Q: The target is carbamoyl-phosphate synthase (glutamine-hydrolyzing), possibly just one domain of it: MVDCGVKTNIIRCLLKRNVEVIRVPWDYDYNGLEFDGLFISNGPGDPDTCDAAVQNIRKAMVNEKLPIFGICMGNQLLSKAGGAKIYKLKYGHRSHNQPVRMVGTERCFITSQNHGYAVDNNTLSADWEPLFINMNDGSNEGIKHKRNPWFSAQFHPEAASGPTDTEFLFDEFVKLL

The starting minibinder is: MLRLAFASKDGKTWDVWYDGEWVEVSRERFKELIREARRNGYAVVVMAEDYDPSEREEIKPDR

Here is the predicted structure of the unmutated complex.
């Protein structure tokens, strides 16, 4: 039996929402394929070493109607593709109890996180805005494009161990497909 | 029906979950399978992540 843990749960989240999944390495140039949405997930620890992944996202962004959803590393790679910068957190966010607020709302979530880098909100261009903010330190926890169907979360909405349900983000992605 | 696919070890073929088992197909056959799924109304999502096809562990869809 083969078990990929976190990756398996992400795939299950998509498959149970009646989505067909093409899984590729982050440095594979998928832009030669026909597809209806792009999901960006886990990556190596330092997003600044992932230029191939960023370039492939930028190629996909030529289609401004293509839904793009990123989680964890995907938040950082999407933000870099949009021109933002990343910085290393002093201690990281590594727990199942990270409080996050959806910007512009009173909605708050307790989230599971495991990351050592964050998007620098001050480097987001005018076309992007923070979607989620960490309530402990004000760091970025997600971004959204103001016009195109591109959004992300730094936390893990697929994780079953969080105290609040954030799986609705997969529903939001599927609605856009 | 296509449910899940991976790039193969050599990067020239694809492993596709088809009719209860993994089947290796050419890139051109894989593109035909994508088109078939889309004609039947299924949304096709590329999931880009840090995995190595040469060290792939098999994942089986539940359905």
């Amino acid at each position: 039996m083969v078990d990929c843990g976190v990756k398996t749960n992400i795939i299950r989240c998509l498959l149970k929402r009646n989505v067909e999944v093409i899984r590729v390495p982050w440095d594979y140039d998928y832009n030669g394929l026909e597809f209806d949405g792009l999901f960006i997930s886990n990556g190596p620890g330092d997003p600044d070493t992932c230029d191939a992944a960023v370039q492939n996202i930028r190629k996909a962004m030529v289609n401004e109607k293509l839904p793009i959803f990123g989680i964890c590393m995907g938040n950082q790679l999407l933000s870099k593709a949009g021109g933002a910068k990343i910085y290393k957190l002093k201690y990281g966010h590594r727990s199942h109890n990270q409080p996050v607020r959806m910007v512009g709302t009173e909605r708050c979530f307790i989230t599971s996180q495991n990351h050592g880098y964050a998007v620098d909100n001050n480097t987001l261009s005018a076309d992007w805005e923070p979607l989620f903010i960490n309530m402990n330190d004000g760091s970025n926890e997600g971004i959204k494009h103001k016009r195109n169907p591109w959004f992300s979360a730094q936390f893990h909405p697929e994780a079953a161990s969080g105290p609040t349900d954030t799986e609705f983000l997969f529903d939001e992605f599927v609605k856009l497909l | 029906m296509l449910r899940l696919a991976f790039a193969s070890k050599d990067g020239k073929t694809w492993d596709v979950w088809y009719d209860g088992e993994w089947v290796e197909v050419s890139r051109e056959r894989f593109k035909e399978l994508i088109r078939e799924a889309r004609r039947n109304g299924y949304a096709v999502v590329v999931m880009a992540e840090d995995y190595d096809p040469s060290e792939r562990e098999e994942i089986k869809p539940d359905r």

A: All structures and binding outcomes here are computed estimates, and none has been measured.

Q: The first binder mutant has isoleucine in place of Leu2, leucine in place of Ala7 and proline in place of Ala43. Leu2 grazes the target's Glu20, strand residue Ala7 grazes Arg23, and loop residue Ala43 contacts Glu20 and Leu177. How is the predicted favourability of binding affected?

A: It goes up, making this the reference, the design that further mutations build on. Leu7 makes a backbone hydrogen bond with the target's Arg23 and rests against Pro25 and Tyr28. The other positions keep their contacts, so Leu7's greater reach is a plausible but unisolated cause.

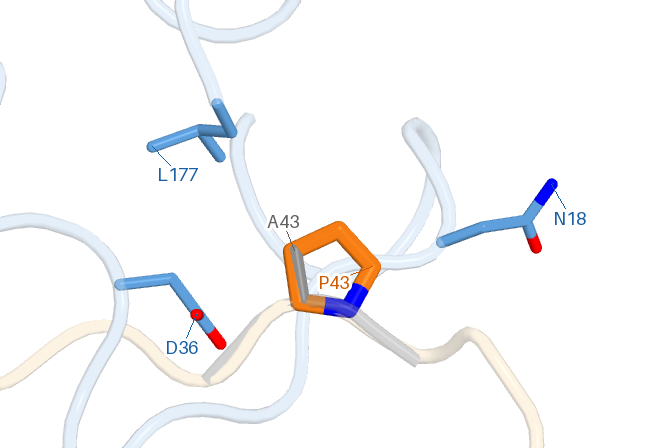
Proline in place of Ala43 near the target's Asn18, Asp36 and Leu177, with old side chains gray, new ones orange and target residues blue. Dashes in these pictures mark polar contacts in a single prediction; only those that persist from model to model count as bonds in the text.

Q: Next come serine in place of Ala5 and glutamate in place of Val46. Both strand residues pair with the target's backbone, and Val46 nestles against its Tyr30, Phe35 and Leu38. Is predicted binding more or less avid?

A: Far less avid, with no reliable pose, so the reference stands. Burying a charge among hydrophobic residues is probably costly, though serine may contribute.

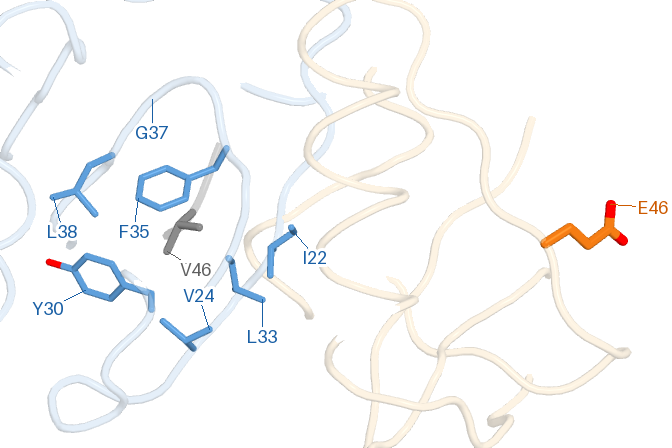
Glutamate in place of Val46, overlaid on the earlier pose, near the target's Tyr30, Phe35 and Leu38.

Q: What is the predicted verdict on leucine in place of Ile2, which grazes the target's Glu20, and aspartate in place of strand residue Glu49, which salt-bridges its Arg23?

A: A help, and both carry forward. Leu2 still makes little contact. Asp49 keeps the bridge and touches the target's Asn42, while the binder's Asp50 gains bonds to Lys7 and Asn42. The shorter acid may seat this region better.

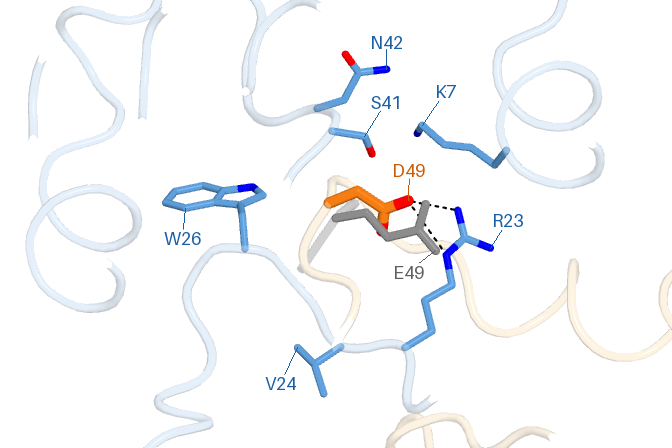
Aspartate in place of Glu49, with the target's Lys7, Arg23 and Asn42.

Q: Helix residue Arg27 hydrogen-bonds to the target's Tyr28, and loop residue Asp50 salt-bridges its Lys7. True or false: phenylalanine in place of Arg27 with asparagine in place of Asp50 changes predicted binding very little.

A: True, and neither is kept. Phe27 leans on the target's Leu33, while Asn50 trades the salt bridge for a hydrogen bond. Gains and losses may cancel.

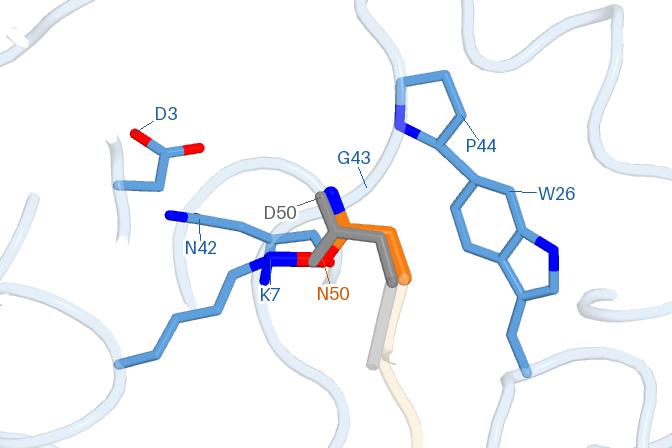
Asparagine in place of Asp50, with the target's Lys7, Trp26 and Asn42.

Q: How does predicted favourability respond to phenylalanine in place of Arg27, now with leucine in place of Phe30, a helix residue lying against the target's Ile22 and Leu33?

A: It rises, giving a new reference. Phe27 covers the target's Leu33, Leu30 only brushes that patch, and the binder's Leu2 and Ala5 now meet Ile22. The helix may settle better with its aromatic ring relocated, but neither mutation is tested alone.

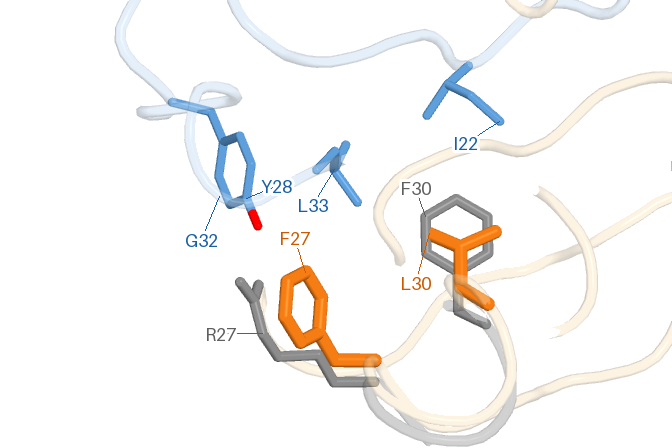
Phenylalanine in place of Arg27 and leucine in place of Phe30, with the target's Ile22, Tyr28 and Leu33.

Q: Strand residue Arg3 bonds to the target's Glu20 and the backbone of Leu15 and Val19. In loops, Pro43 touches the target's Leu177 and Ile59 its Ile11. With tyrosine in place of Arg3, glycine in place of Pro43 and leucine in place of Ile59, is expected binding more or less avid?

A: Less avid, so the reference stays. Tyr3 loses the salt bridge and arginine's side-chain hydrogen bonds, Gly43 leaves the target's Leu177, and Leu59 keeps its contact. Either loss could matter.

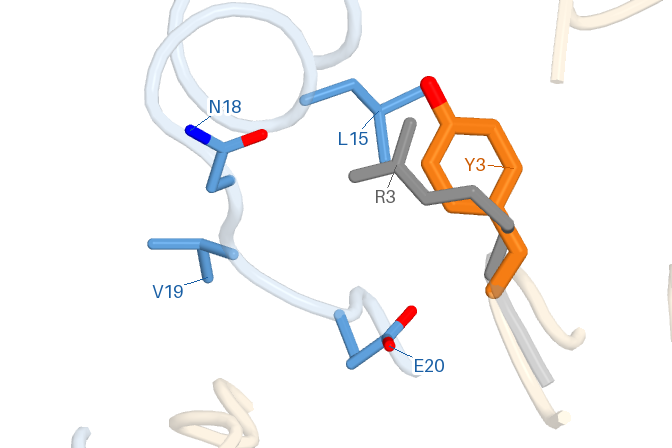
Tyrosine in place of Arg3, with the target's Leu15, Val19 and Glu20.

Q: Among strand residues, Leu4 touches the target's Ile11 and Val21, Phe6 its Ile11 and Arg23, and Ala48 its Tyr30. Do asparagine in place of Leu4, asparagine in place of Phe6 and valine in place of Ala48 help or hinder?

A: They are a large predicted hindrance and are dropped. Val48 adds contact with the target's Trp26, but both asparagines largely abandon Ile11. Polar amides probably cover that hydrophobic surface poorly.

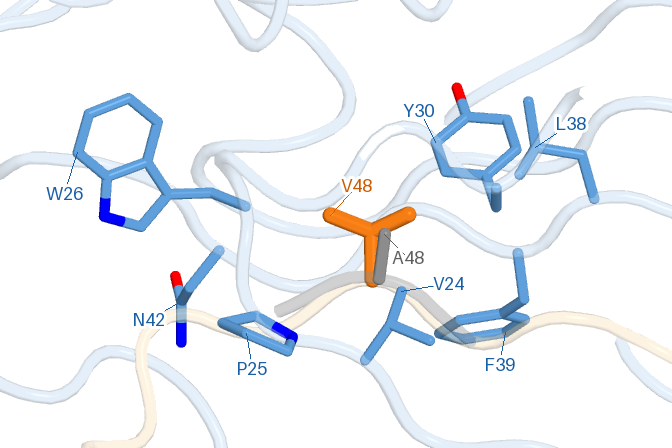
Valine in place of Ala48, with the target's Trp26, Tyr30 and Phe39.

Q: Ala5 sits against the target's Ile22, and Phe27 against its Leu33. True or false: threonine in place of Ala5 with methionine in place of Phe27 barely alters predicted binding.

A: False; it deteriorates, and the reference holds. Both positions keep their contacts, leaving no clear explanation, although the binder's Leu2, Arg3 and Arg63 each lose one.

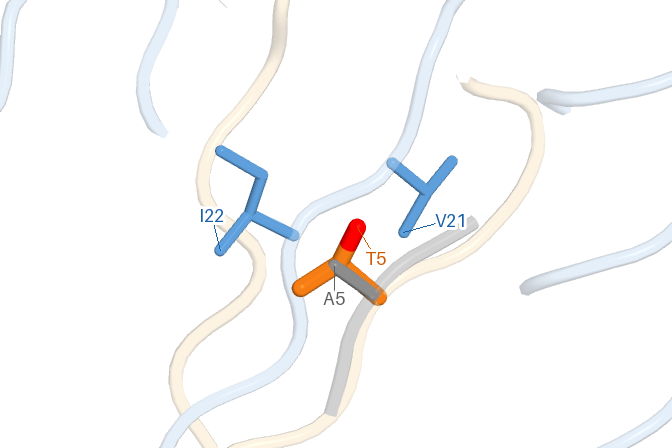
Threonine in place of Ala5, beside the target's Val21 and Ile22.

Q: What happens to computed favourability with aspartate in place of Ala5, beside the target's Ile22, and isoleucine in place of Val45, a strand residue against its Val19, Phe173 and Leu177?

A: It falls sharply, no dependable pose emerges, and both are discarded. Aspartate may bury a charge, or isoleucine may overfill its space.

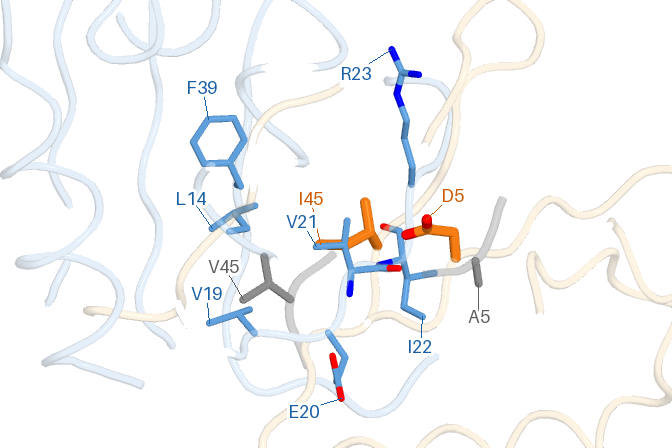
Isoleucine in place of Val45 and aspartate in place of Ala5, overlaid on the earlier pose, with the target's Val19, Val21 and Ile22.

Q: Asp49 salt-bridges the target's Arg23, and Asp50 contacts its Asn42 and Gly43. Is modelled binding more or less avid with lysine in place of Asp49 and glycine in place of Asp50?

A: Much less avid, so neither stays. Lys49 brings positive charge near the target's Lys7 and Arg23, probably causing repulsion, and Gly50 loses the backbone bond to Asn42.

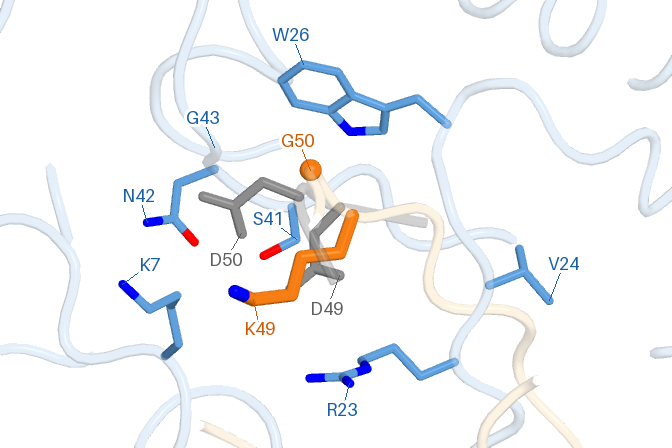
Lysine in place of Asp49 and glycine in place of Asp50, with the target's Lys7, Arg23 and Asn42.

Q: Strand residue Val44 touches the target's Glu20 and Ile22, Asp50 bonds to its Asn42, and terminal Arg63 to its Asn18 and Glu20. What is the verdict on lysine in place of Val44, glutamine in place of Asp50 and asparagine in place of Arg63?

A: A major predicted hindrance, leaving the reference unchanged. Lys44 bridges to the target's Glu20, but the binder's Arg3 loses its own bridge there, perhaps through competition. Gln50 shifts to the target's Trp26 and Pro44, and Asn63 has no stable contact.

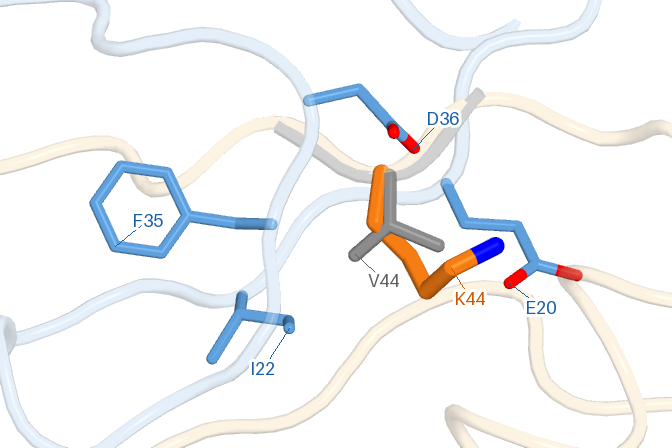
Lysine in place of Val44, with the target's Glu20, Ile22 and Asp36.

Q: In the binder's tail, Pro61 rests on the target's Leu15, and Arg63 holds Asn18 and Glu20. True or false: lysine in place of Pro61 with glutamine in place of Arg63 has little predicted effect.

A: False; binding worsens, and they are dropped. Lys61 finds no lasting partner and Gln63 only skims the target's Leu15, suggesting a loosened tail.

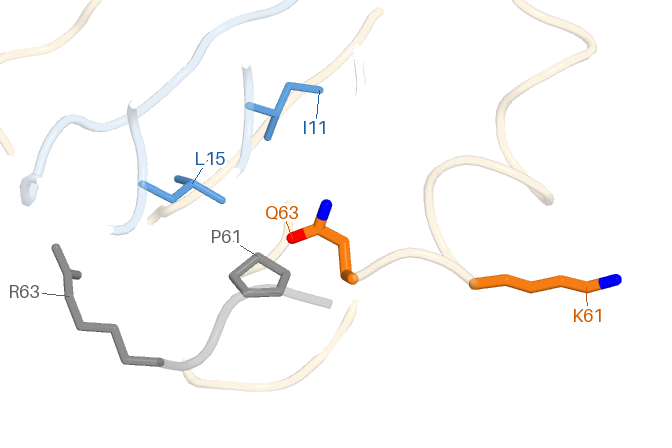
Glutamine in place of Arg63 and lysine in place of Pro61, with the old binder overlaid on the new pose, near the target's Ile11 and Leu15.

Q: Val45 pairs with the target's backbone at Glu20 and Ile22, while loop residue Glu57 grazes its Lys7 and Thr8. How do proline in place of Val45 and methionine in place of Glu57 affect predicted favourability?

A: It goes down, and the reference remains. Met57 stays peripheral. Pro45 keeps the hydrophobic contacts but loses the bond to the target's Glu20, probably because proline has no backbone NH.

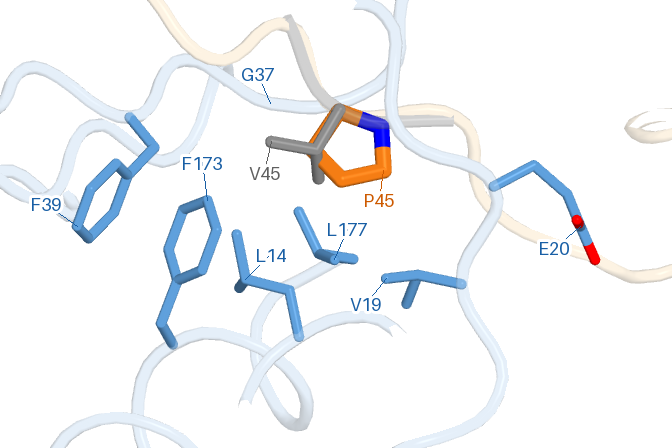
Proline in place of Val45, with the target's Val19, Glu20 and Phe173.

Q: Leu4 touches the target's Ile11 and Val21, Ala5 pairs with its Val21 and Arg23, and Asp49 bridges to Arg23. With valine in place of Leu4, proline in place of Ala5 and asparagine in place of Asp49, is predicted binding more or less avid?

A: Far less avid, so none is kept. Val4 leaves the target's Val21, Pro5 loses its backbone bond there, and Asn49 hydrogen-bonds to Ser41 but forfeits the salt bridge. Disrupted strand pairing and lost charge may both count.

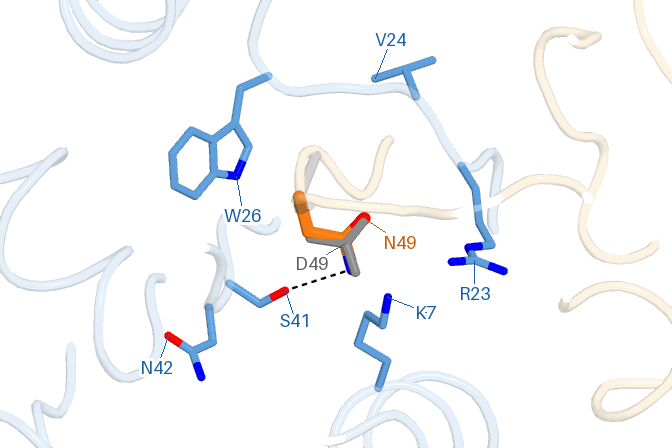
Asparagine in place of Asp49, with the target's Arg23 and Ser41.

Q: Asp50 bonds to the target's Asn42, Glu57 grazes its Lys7, and Arg63 holds its Asn18 and Glu20. Do asparagine in place of Asp50, lysine in place of Glu57 and glutamine in place of Arg63 help or hinder?

A: They are predicted to hinder, and the reference stands. Asn50 swaps its backbone bond to the target's Lys7, while Lys57 and Gln63 lack stable contacts. Losing arginine's grip is one plausible cause.

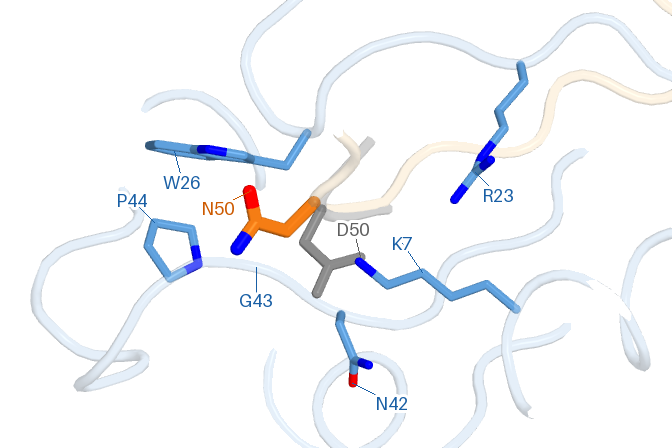
Asparagine in place of Asp50, with the target's Lys7, Trp26 and Asn42.

Q: Strand residue Met47 lies among the target's Ile10, Ile11, Val21 and Phe39, Phe6 touches its Ile11 and Arg23, and Pro61 its Leu15. True or false: lysine in place of Phe6, serine in place of Met47 and alanine in place of Pro61 hardly change expected binding.

A: False; it deteriorates greatly. Ser47 keeps only backbone bonds, Lys6 scarcely reaches the target's Arg23, and Ala61 lets go. Lost hydrophobic packing is the likely reason.

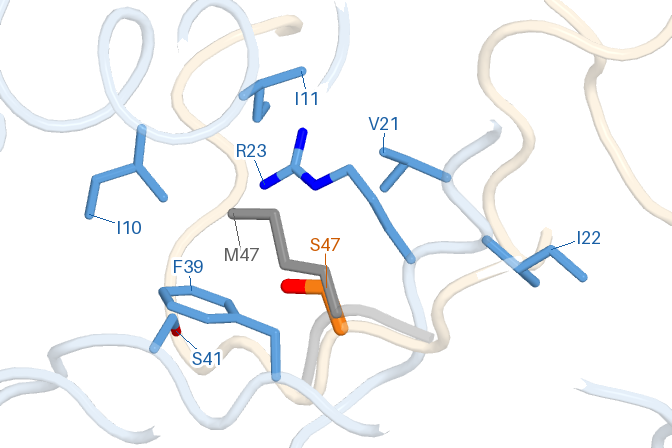
Serine in place of Met47, with the target's Ile10, Ile11, Val21 and Phe39.

Q: Which design is best overall?

A: The fifth mutant, predicted to bind far better than the start, carries Leu7, Phe27, Leu30, Pro43 and Asp49: MLRLAFLSKDGKTWDVWYDGEWVEVSFERLKELIREARRNGYPVVVMADDYDPSEREEIKPDR

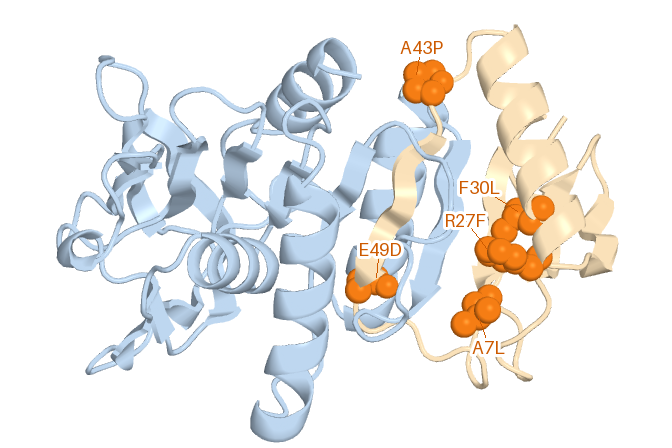
The final complex, with the target pale blue, the binder pale orange and side chains differing from the start as orange spheres.

Q: What does this target want from a binder?

A: The predictions favor backbone pairing by binder residues 3–7 and 43–49, although mutations come in groups, so individual roles are inferred. They favor hydrophobic side chains at binder positions 4, 6 and 44–47, small alanine at 5, leucine at 7, and phenylalanine at 27 alongside leucine at 30. Around these, they favor aspartate at 49 facing the target's Arg23, arginines at 3 and 63 facing its Glu20, and proline at 61 against its Leu15. They disfavor polar or charged residues at the hydrophobic positions, positive charge at 49, and proline at 5 or 45, where the backbone must donate a hydrogen bond.